Side-chain changes in a minibinder for an Smr domain protein

The target was an Smr domain-containing protein from the PVC group of bacteria, possibly just one domain of it. Its site combined helix and loop, with exposed hydrophobic side chains flanked by charged ones.

Target sequence: MRTIPEYDLHPRGTHVDAALASLERYVSSARAHGPALFAVITGYGSGGGTSRIKEAVLAACAVYRRQNHIRGYLDGEYAGDIFSMQALAFPRLAELPPLYKRSPNPGLVFICI

Starting binder, a helical protein of 76 residues: MNESEKKIKEIMKKLKKAFKEYEESEEKDDSELADKVIKKMKELYKELLSQYKNFDEEDKEIIDNIGSMLIELVSQ

Modelled complex:
């Protein structure tokens, strides 16, 4: 069974700034040493809404993509829509374990180096 | 927008619609419909492949992912 690393950005009491600092460290480490594909755990708003951390992480990933610091990112909520432009544009979609596609997890963001 | 960009957007729209039909066929346990929809999706993929060299690298990655997801879908 294939797995990918999952890095928790929101341990107890985490502020958005701390989550973004952790994200930057994981992206920088992945760019230098791997892994080329990983998930970050952002949490998810009750009732299905997006958390402040998840919103900030998605915005940061968009910046990283424009800077070519990452090759792409995919909101875990939409990982099951595998023929959407959003999913198909994710370069390592085929390497993403199928369980993430069959059971989408809105608390995750996938990142590809 | 050039012809290649129009073509991939047209095919992607049809693929997304077909995937929804596939999901519905699975919910109904209708294997004949599932097979027909898979065949339609493969035909759409082959149409993109026939023009593969005309696409830029980002679109080629999308087309490669379409092929991989079709394989994953039939391999379940």

Every statement about binding here rests on a computed assessment of a predicted structure, and nothing was measured. Each mutant was made from, and compared with, the baseline, meaning the best design up to that point.

The first mutant was E58D+I62W+M69F+E72W, all in binder helix 3. E58 and E72 had formed salt bridges with target R65 and K101, I62 had touched target M85 and L88, and M69 had lain against target I82, F83, L93 and K101. Predicted binding was much weaker, and no reliable pose emerged. Three large aromatic rings may have crowded the interface.

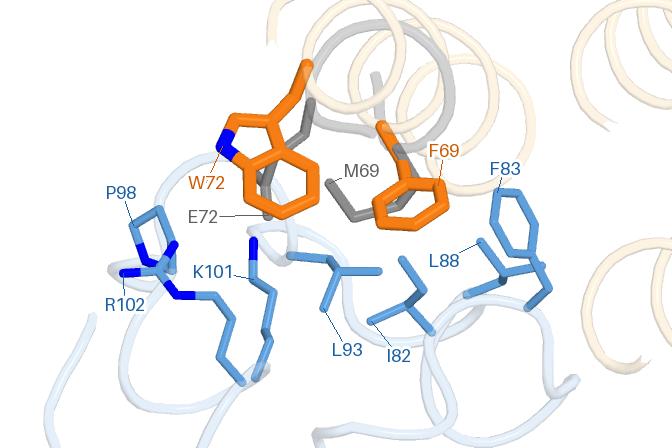
M69F and E72W laid onto the earlier pose near target I82, F83 and K101, with old side chains gray, new ones orange and target residues blue. Only one of the repeated predictions is pictured each time, with dashes for its possible hydrogen bonds; the discussion ignores those that don't recur across predictions.

In N65Y+S68M, binder N65 had hydrogen-bonded to the backbone of target L88 and F90 and touched L88 and L93, while S68 had grazed target A94. The result was a large predicted loss, with the binder's placement uncertain. Tyrosine may have been too bulky and rigid so near the target backbone.

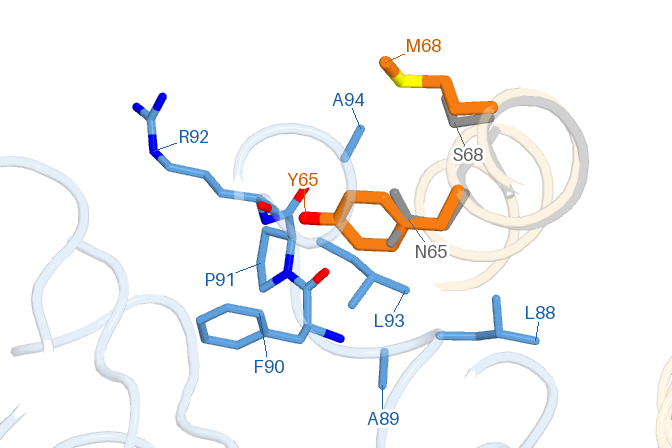
N65Y and S68M laid onto the earlier pose near target L88, F90 and A94.

Next came L15P+E61D+I62M+L70S. Binder L15 had brushed target F83 and L70 had rested on it, E61 had paired with target R71, and I62 had met target M85 and L88. This mutant was far inferior by the score and had no dependable pose. Proline could have disrupted helix 1, and serine offered little hydrophobic surface to target F83.

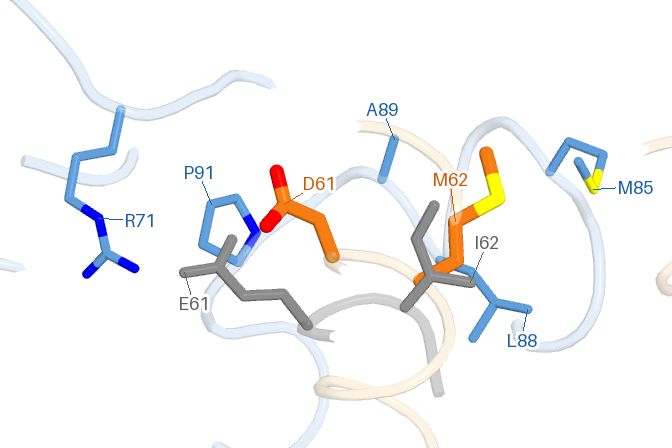
I62M and E61D near target R71, M85 and L88.

M41F+E61W replaced the helix 2 methionine that touched target F83 and the glutamate paired with target R71. The modelled interface deteriorated sharply, leaving no trustworthy contacts to inspect. Either new ring might have been hard to accommodate.

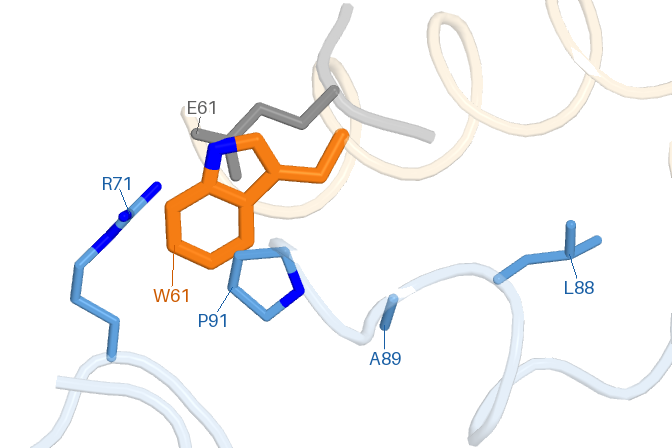
E61W near target R71, L88 and P91.

M41L+I66V made conservative changes to binder residues touching target F83 and L88, respectively. The pair was computed to be strongly unfavorable, and the binder found no convincing position. Both side chains became shorter, perhaps loosening a close hydrophobic fit.

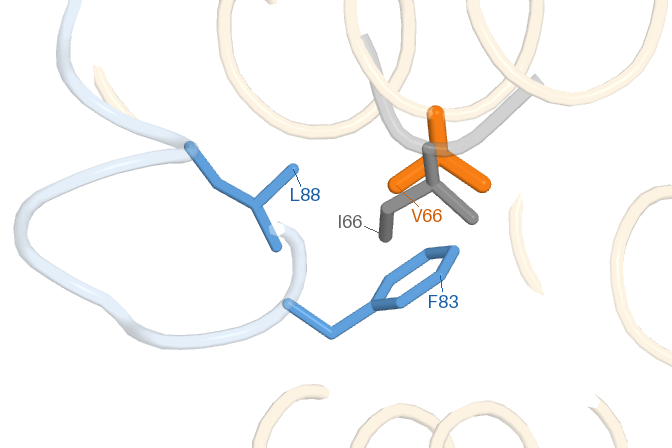
I66V near target F83 and L88.

K17A+N65Q altered a lysine with no lasting target contact and lengthened the amide bonded to the backbone of target L88 and F90. Predicted binding was far weaker. Binder Q65 kept those hydrogen bonds and added others to the backbone of target L93 and A94, but no longer packed against L88. The binder also lost E61's salt bridge to target R71 and E72's packing on target K101. Extra hydrogen bonds apparently did not compensate for lost packing.

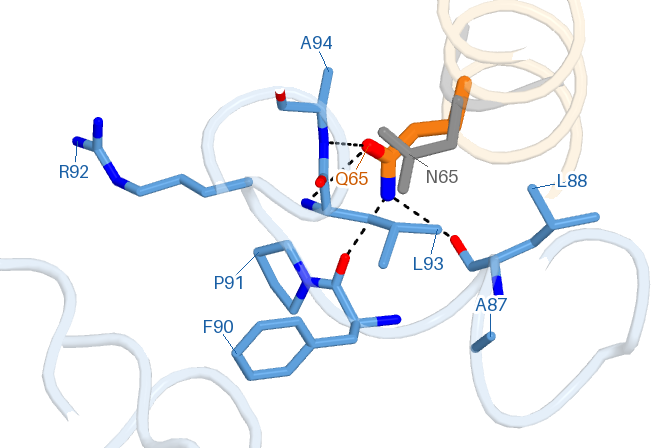
N65Q near target L88, F90, L93 and A94.

M41F+E72Y changed the methionine on target F83 and the glutamate paired with target K101. The mutant was inferior by the score. Binder F41 still met target F83, and Y72 lay against target I82 and K101, but the salt bridge was gone. Binder N65 and L70 also slipped off target L93 and F83, respectively. The missing charge pair or the shifted packing could have been responsible.

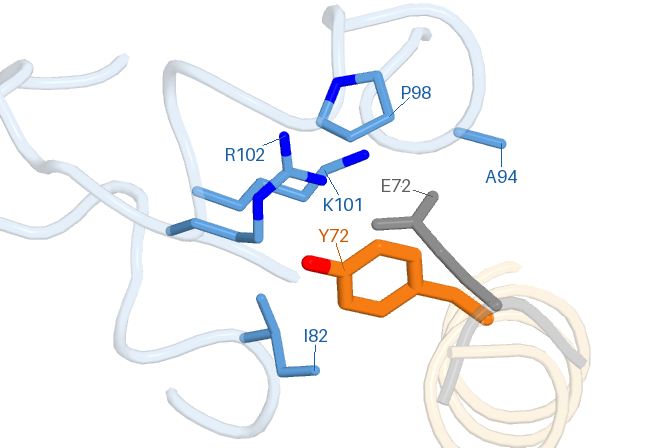
E72Y near target I82, P98 and K101.

In F19N+I62W, binder F19 had covered target I82 and F83, and I62 had touched target M85 and L88. A large predicted loss followed, without a credible pose. Asparagine may have covered too little, or tryptophan may have needed too much room.

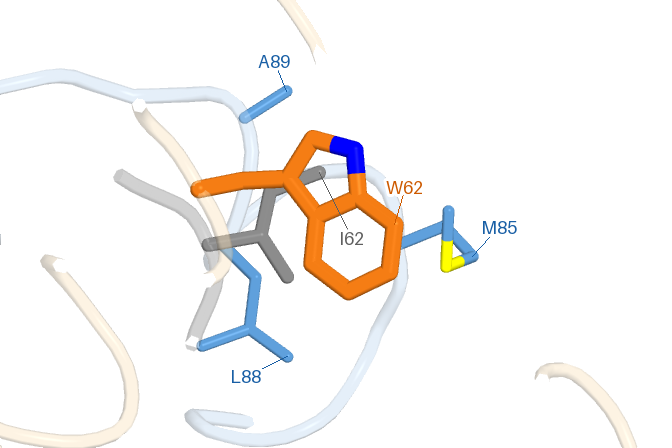
I62W near target M85, L88 and A89.

L15F+E23A+M69L+E72V followed. Binder L15 had skimmed target F83, E23 had made no regular contact, M69 had spanned target I82, F83, L93 and K101, and E72 had paired with that lysine. The modelled interface deteriorated badly, and the pose was unresolved. Branched leucine may have fitted less well than flexible methionine, and valine could not form a salt bridge.

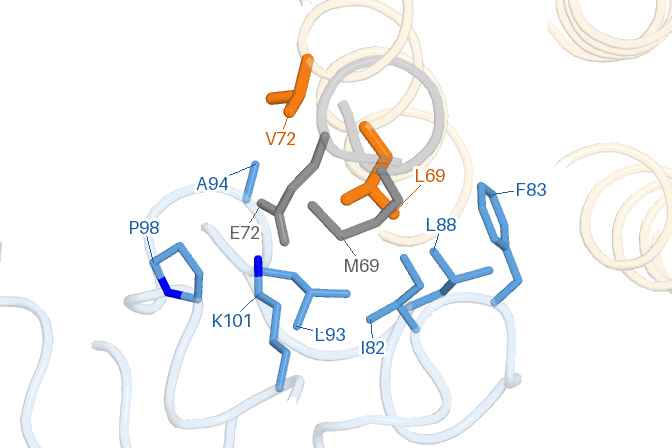
M69L and E72V near target F83, L93 and K101.

I8L+K9F changed two helix 1 residues, neither in steady contact with the target. The result was a predicted gain, and this mutant became the baseline. Binder L8 still made no consistent contact, and F9 only grazed target M85, so the contacts explained little. Leucine's greater preference for helices might have helped.

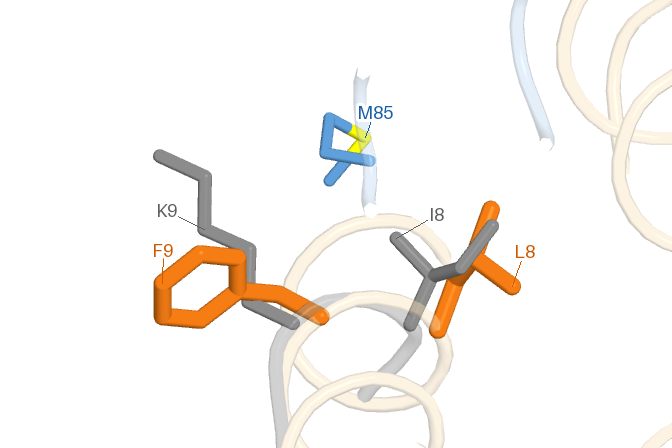
K9F and I8L near target M85.

E58H+E61P+M69V+E72R was built on that new baseline, where binder E58 had no steady partner. E61 and E72 still paired with target R71 and K101, and M69 reached target I82, F83, L93 and K101. The set was computed to be highly unfavorable. Both salt bridges vanished, and binder H58 stayed out of contact. V69 traded target K101 for A94, whose backbone R72 hydrogen-bonded. Helix 1 gained packing on target F83, S84 and M85, while binder N65 left target L93. Proline may have distorted helix 3, and arginine may have been repelled by target K101.

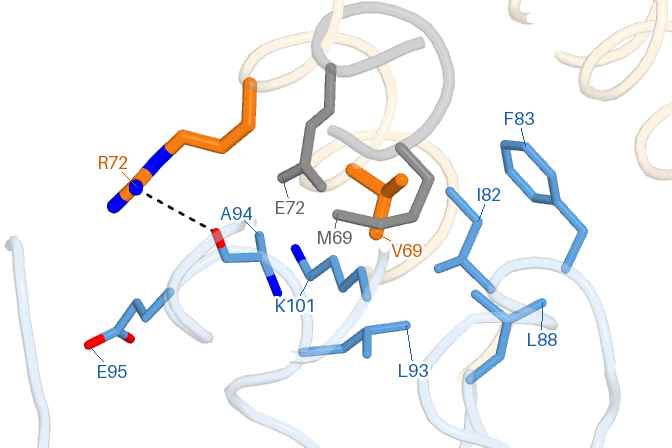
M69V and E72R near target F83, A94 and K101.

In F9Y+L15K+M41N+I62V, binder F9 had brushed target M85, L15 and M41 had bordered target F83, and I62 had touched target L88. Predicted binding was much weaker, with no settled pose. Placing lysine and asparagine beside the hydrophobic ring of target F83 was a plausible cause.

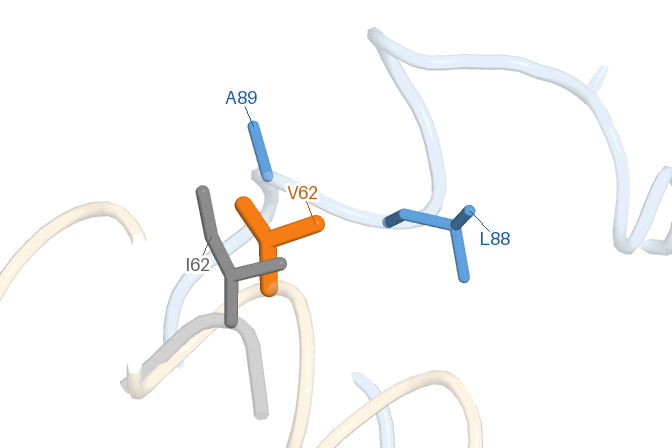
I62V near target L88 and A89.

F19W+E61D+M69I+E72Y altered the ring lying on target D81, I82 and F83, the glutamates paired with target R71 and K101, and the methionine spanning target I82, F83, L93 and K101. It was far inferior by the score and could not be placed reliably. Altered shapes around target F83 and the lost charge at binder position 72 may both have contributed.

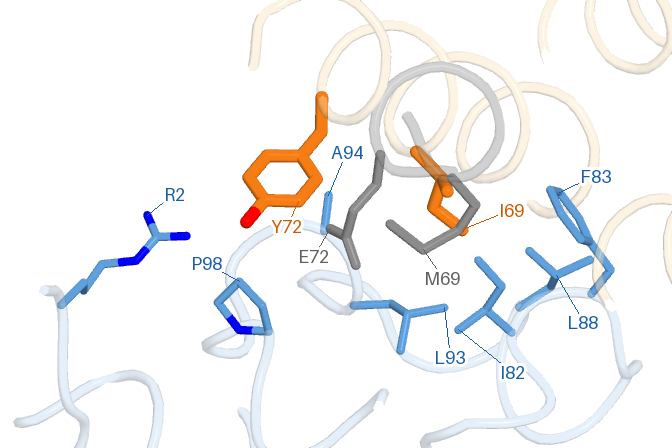
M69I and E72Y near target I82, F83 and P98.

F19Y+E72K added a hydroxyl to the ring on target D81, I82 and F83, and reversed the charge facing target K101. The predicted loss was large and the pose uncertain. Repulsion between the lysines was a likely factor, though the hydroxyl could also have fitted poorly.

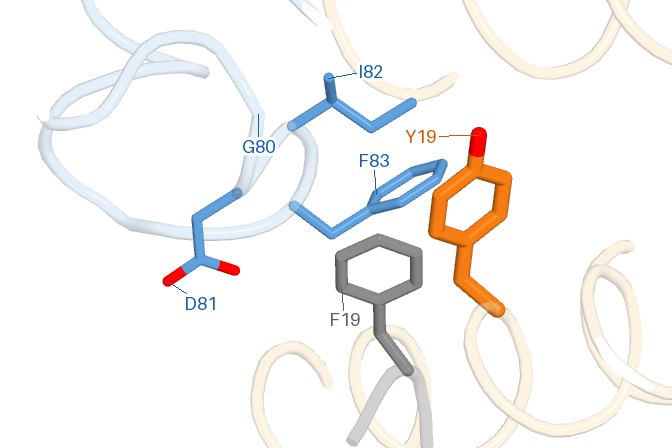
F19Y near target D81, I82 and F83.

In M12S+K16T+N65Q+M69D, binder M12 had touched target M85 and L88, and K16 had formed a salt bridge with target D81. N65 had bonded to the backbone of target L88 and F90, and M69 had covered target I82, F83, L93 and K101. The modelled interface deteriorated severely, with no clear pose. Aspartate would have put a charge against a hydrophobic patch, and threonine could not keep the salt bridge.

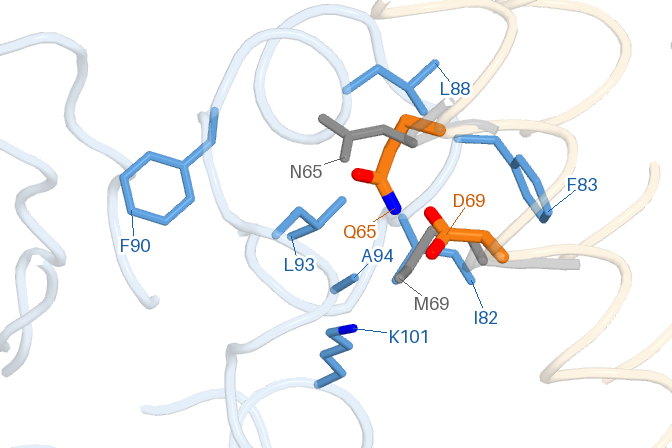
M69D and N65Q near target F83, L88 and L93.

M12S+F19H+I62M+N65M changed residues on helices 1 and 3. Binder M12 had met target M85 and L88, F19 had covered target D81, I82 and F83, I62 had touched target L88, and N65 had bonded to the backbone of target L88 and F90. Predicted binding was stronger, and all four changes were carried forward. Binder S12 hydrogen-bonded to the backbone of target F83 and still touched M85, while H19 kept target I82 and F83. M62 reached target M85, L88 and A89, and M65 gave up the backbone bonds to lie across target L88, L93 and A94. Binder L8 settled against target M85, and L15 and K16 against target F83, although E61 lost target R71 and M69 lost target K101.

Broader hydrophobic coverage probably outweighed those losses, but no single change could be credited. M12S and I62M had each appeared in a much poorer mutant, possibly masked by accompanying changes.

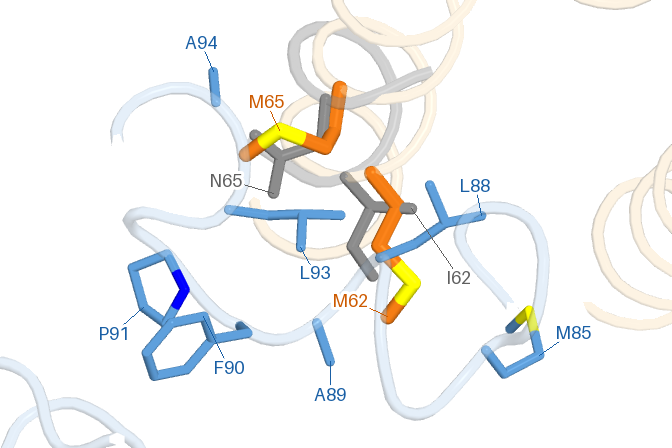
N65M and I62M near target M85, L88, L93 and A94.

That mutant, carrying I8L+K9F+M12S+F19H+I62M+N65M, was the best design overall. It was far superior to the start by the score, and its interface was predicted with confidence.

Final binder sequence: MNESEKKLFEISKKLKKAHKEYEESEEKDDSELADKVIKKMKELYKELLSQYKNFDEEDKEMIDMIGSMLIELVSQ

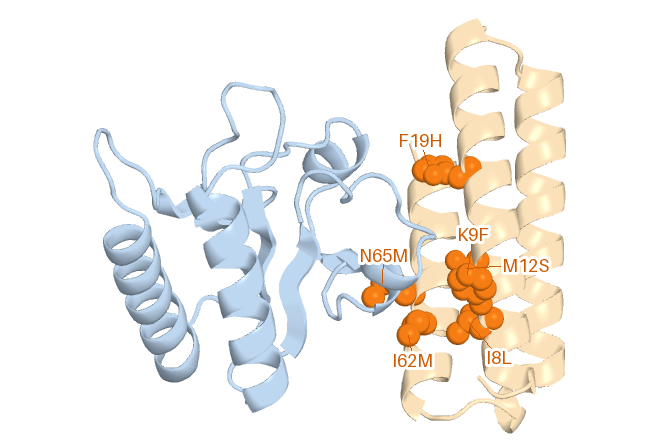
The final complex, with the target pale blue, the binder pale orange and side chains that differ from the start as orange spheres.

For this target, the predictions favored a close hydrophobic wrap around I82 and F83, supplied by binder L15, M41, I66, M69 and L70, with a modest ring such as histidine at binder position 19. They favored flexible methionines at binder positions 62 and 65 over target M85, L88, A89, L93 and A94. Binder L8 and S12 completed the cover of target M85, with the small serine also bonding to the backbone of target F83. At the rim, the favored designs kept binder K16 opposite target D81 and binder E72 opposite target K101, whereas the salt bridges to target R65 and R71 appeared dispensable.

The predictions argued against proline within the helices, bulky aromatics at binder positions 41, 62 and 65, glutamine at 65, charged or small polar replacements at 15, 41, 69 and 70, and giving up M69 or E72. Because every mutant combined several changes, these remained inferences about individual positions.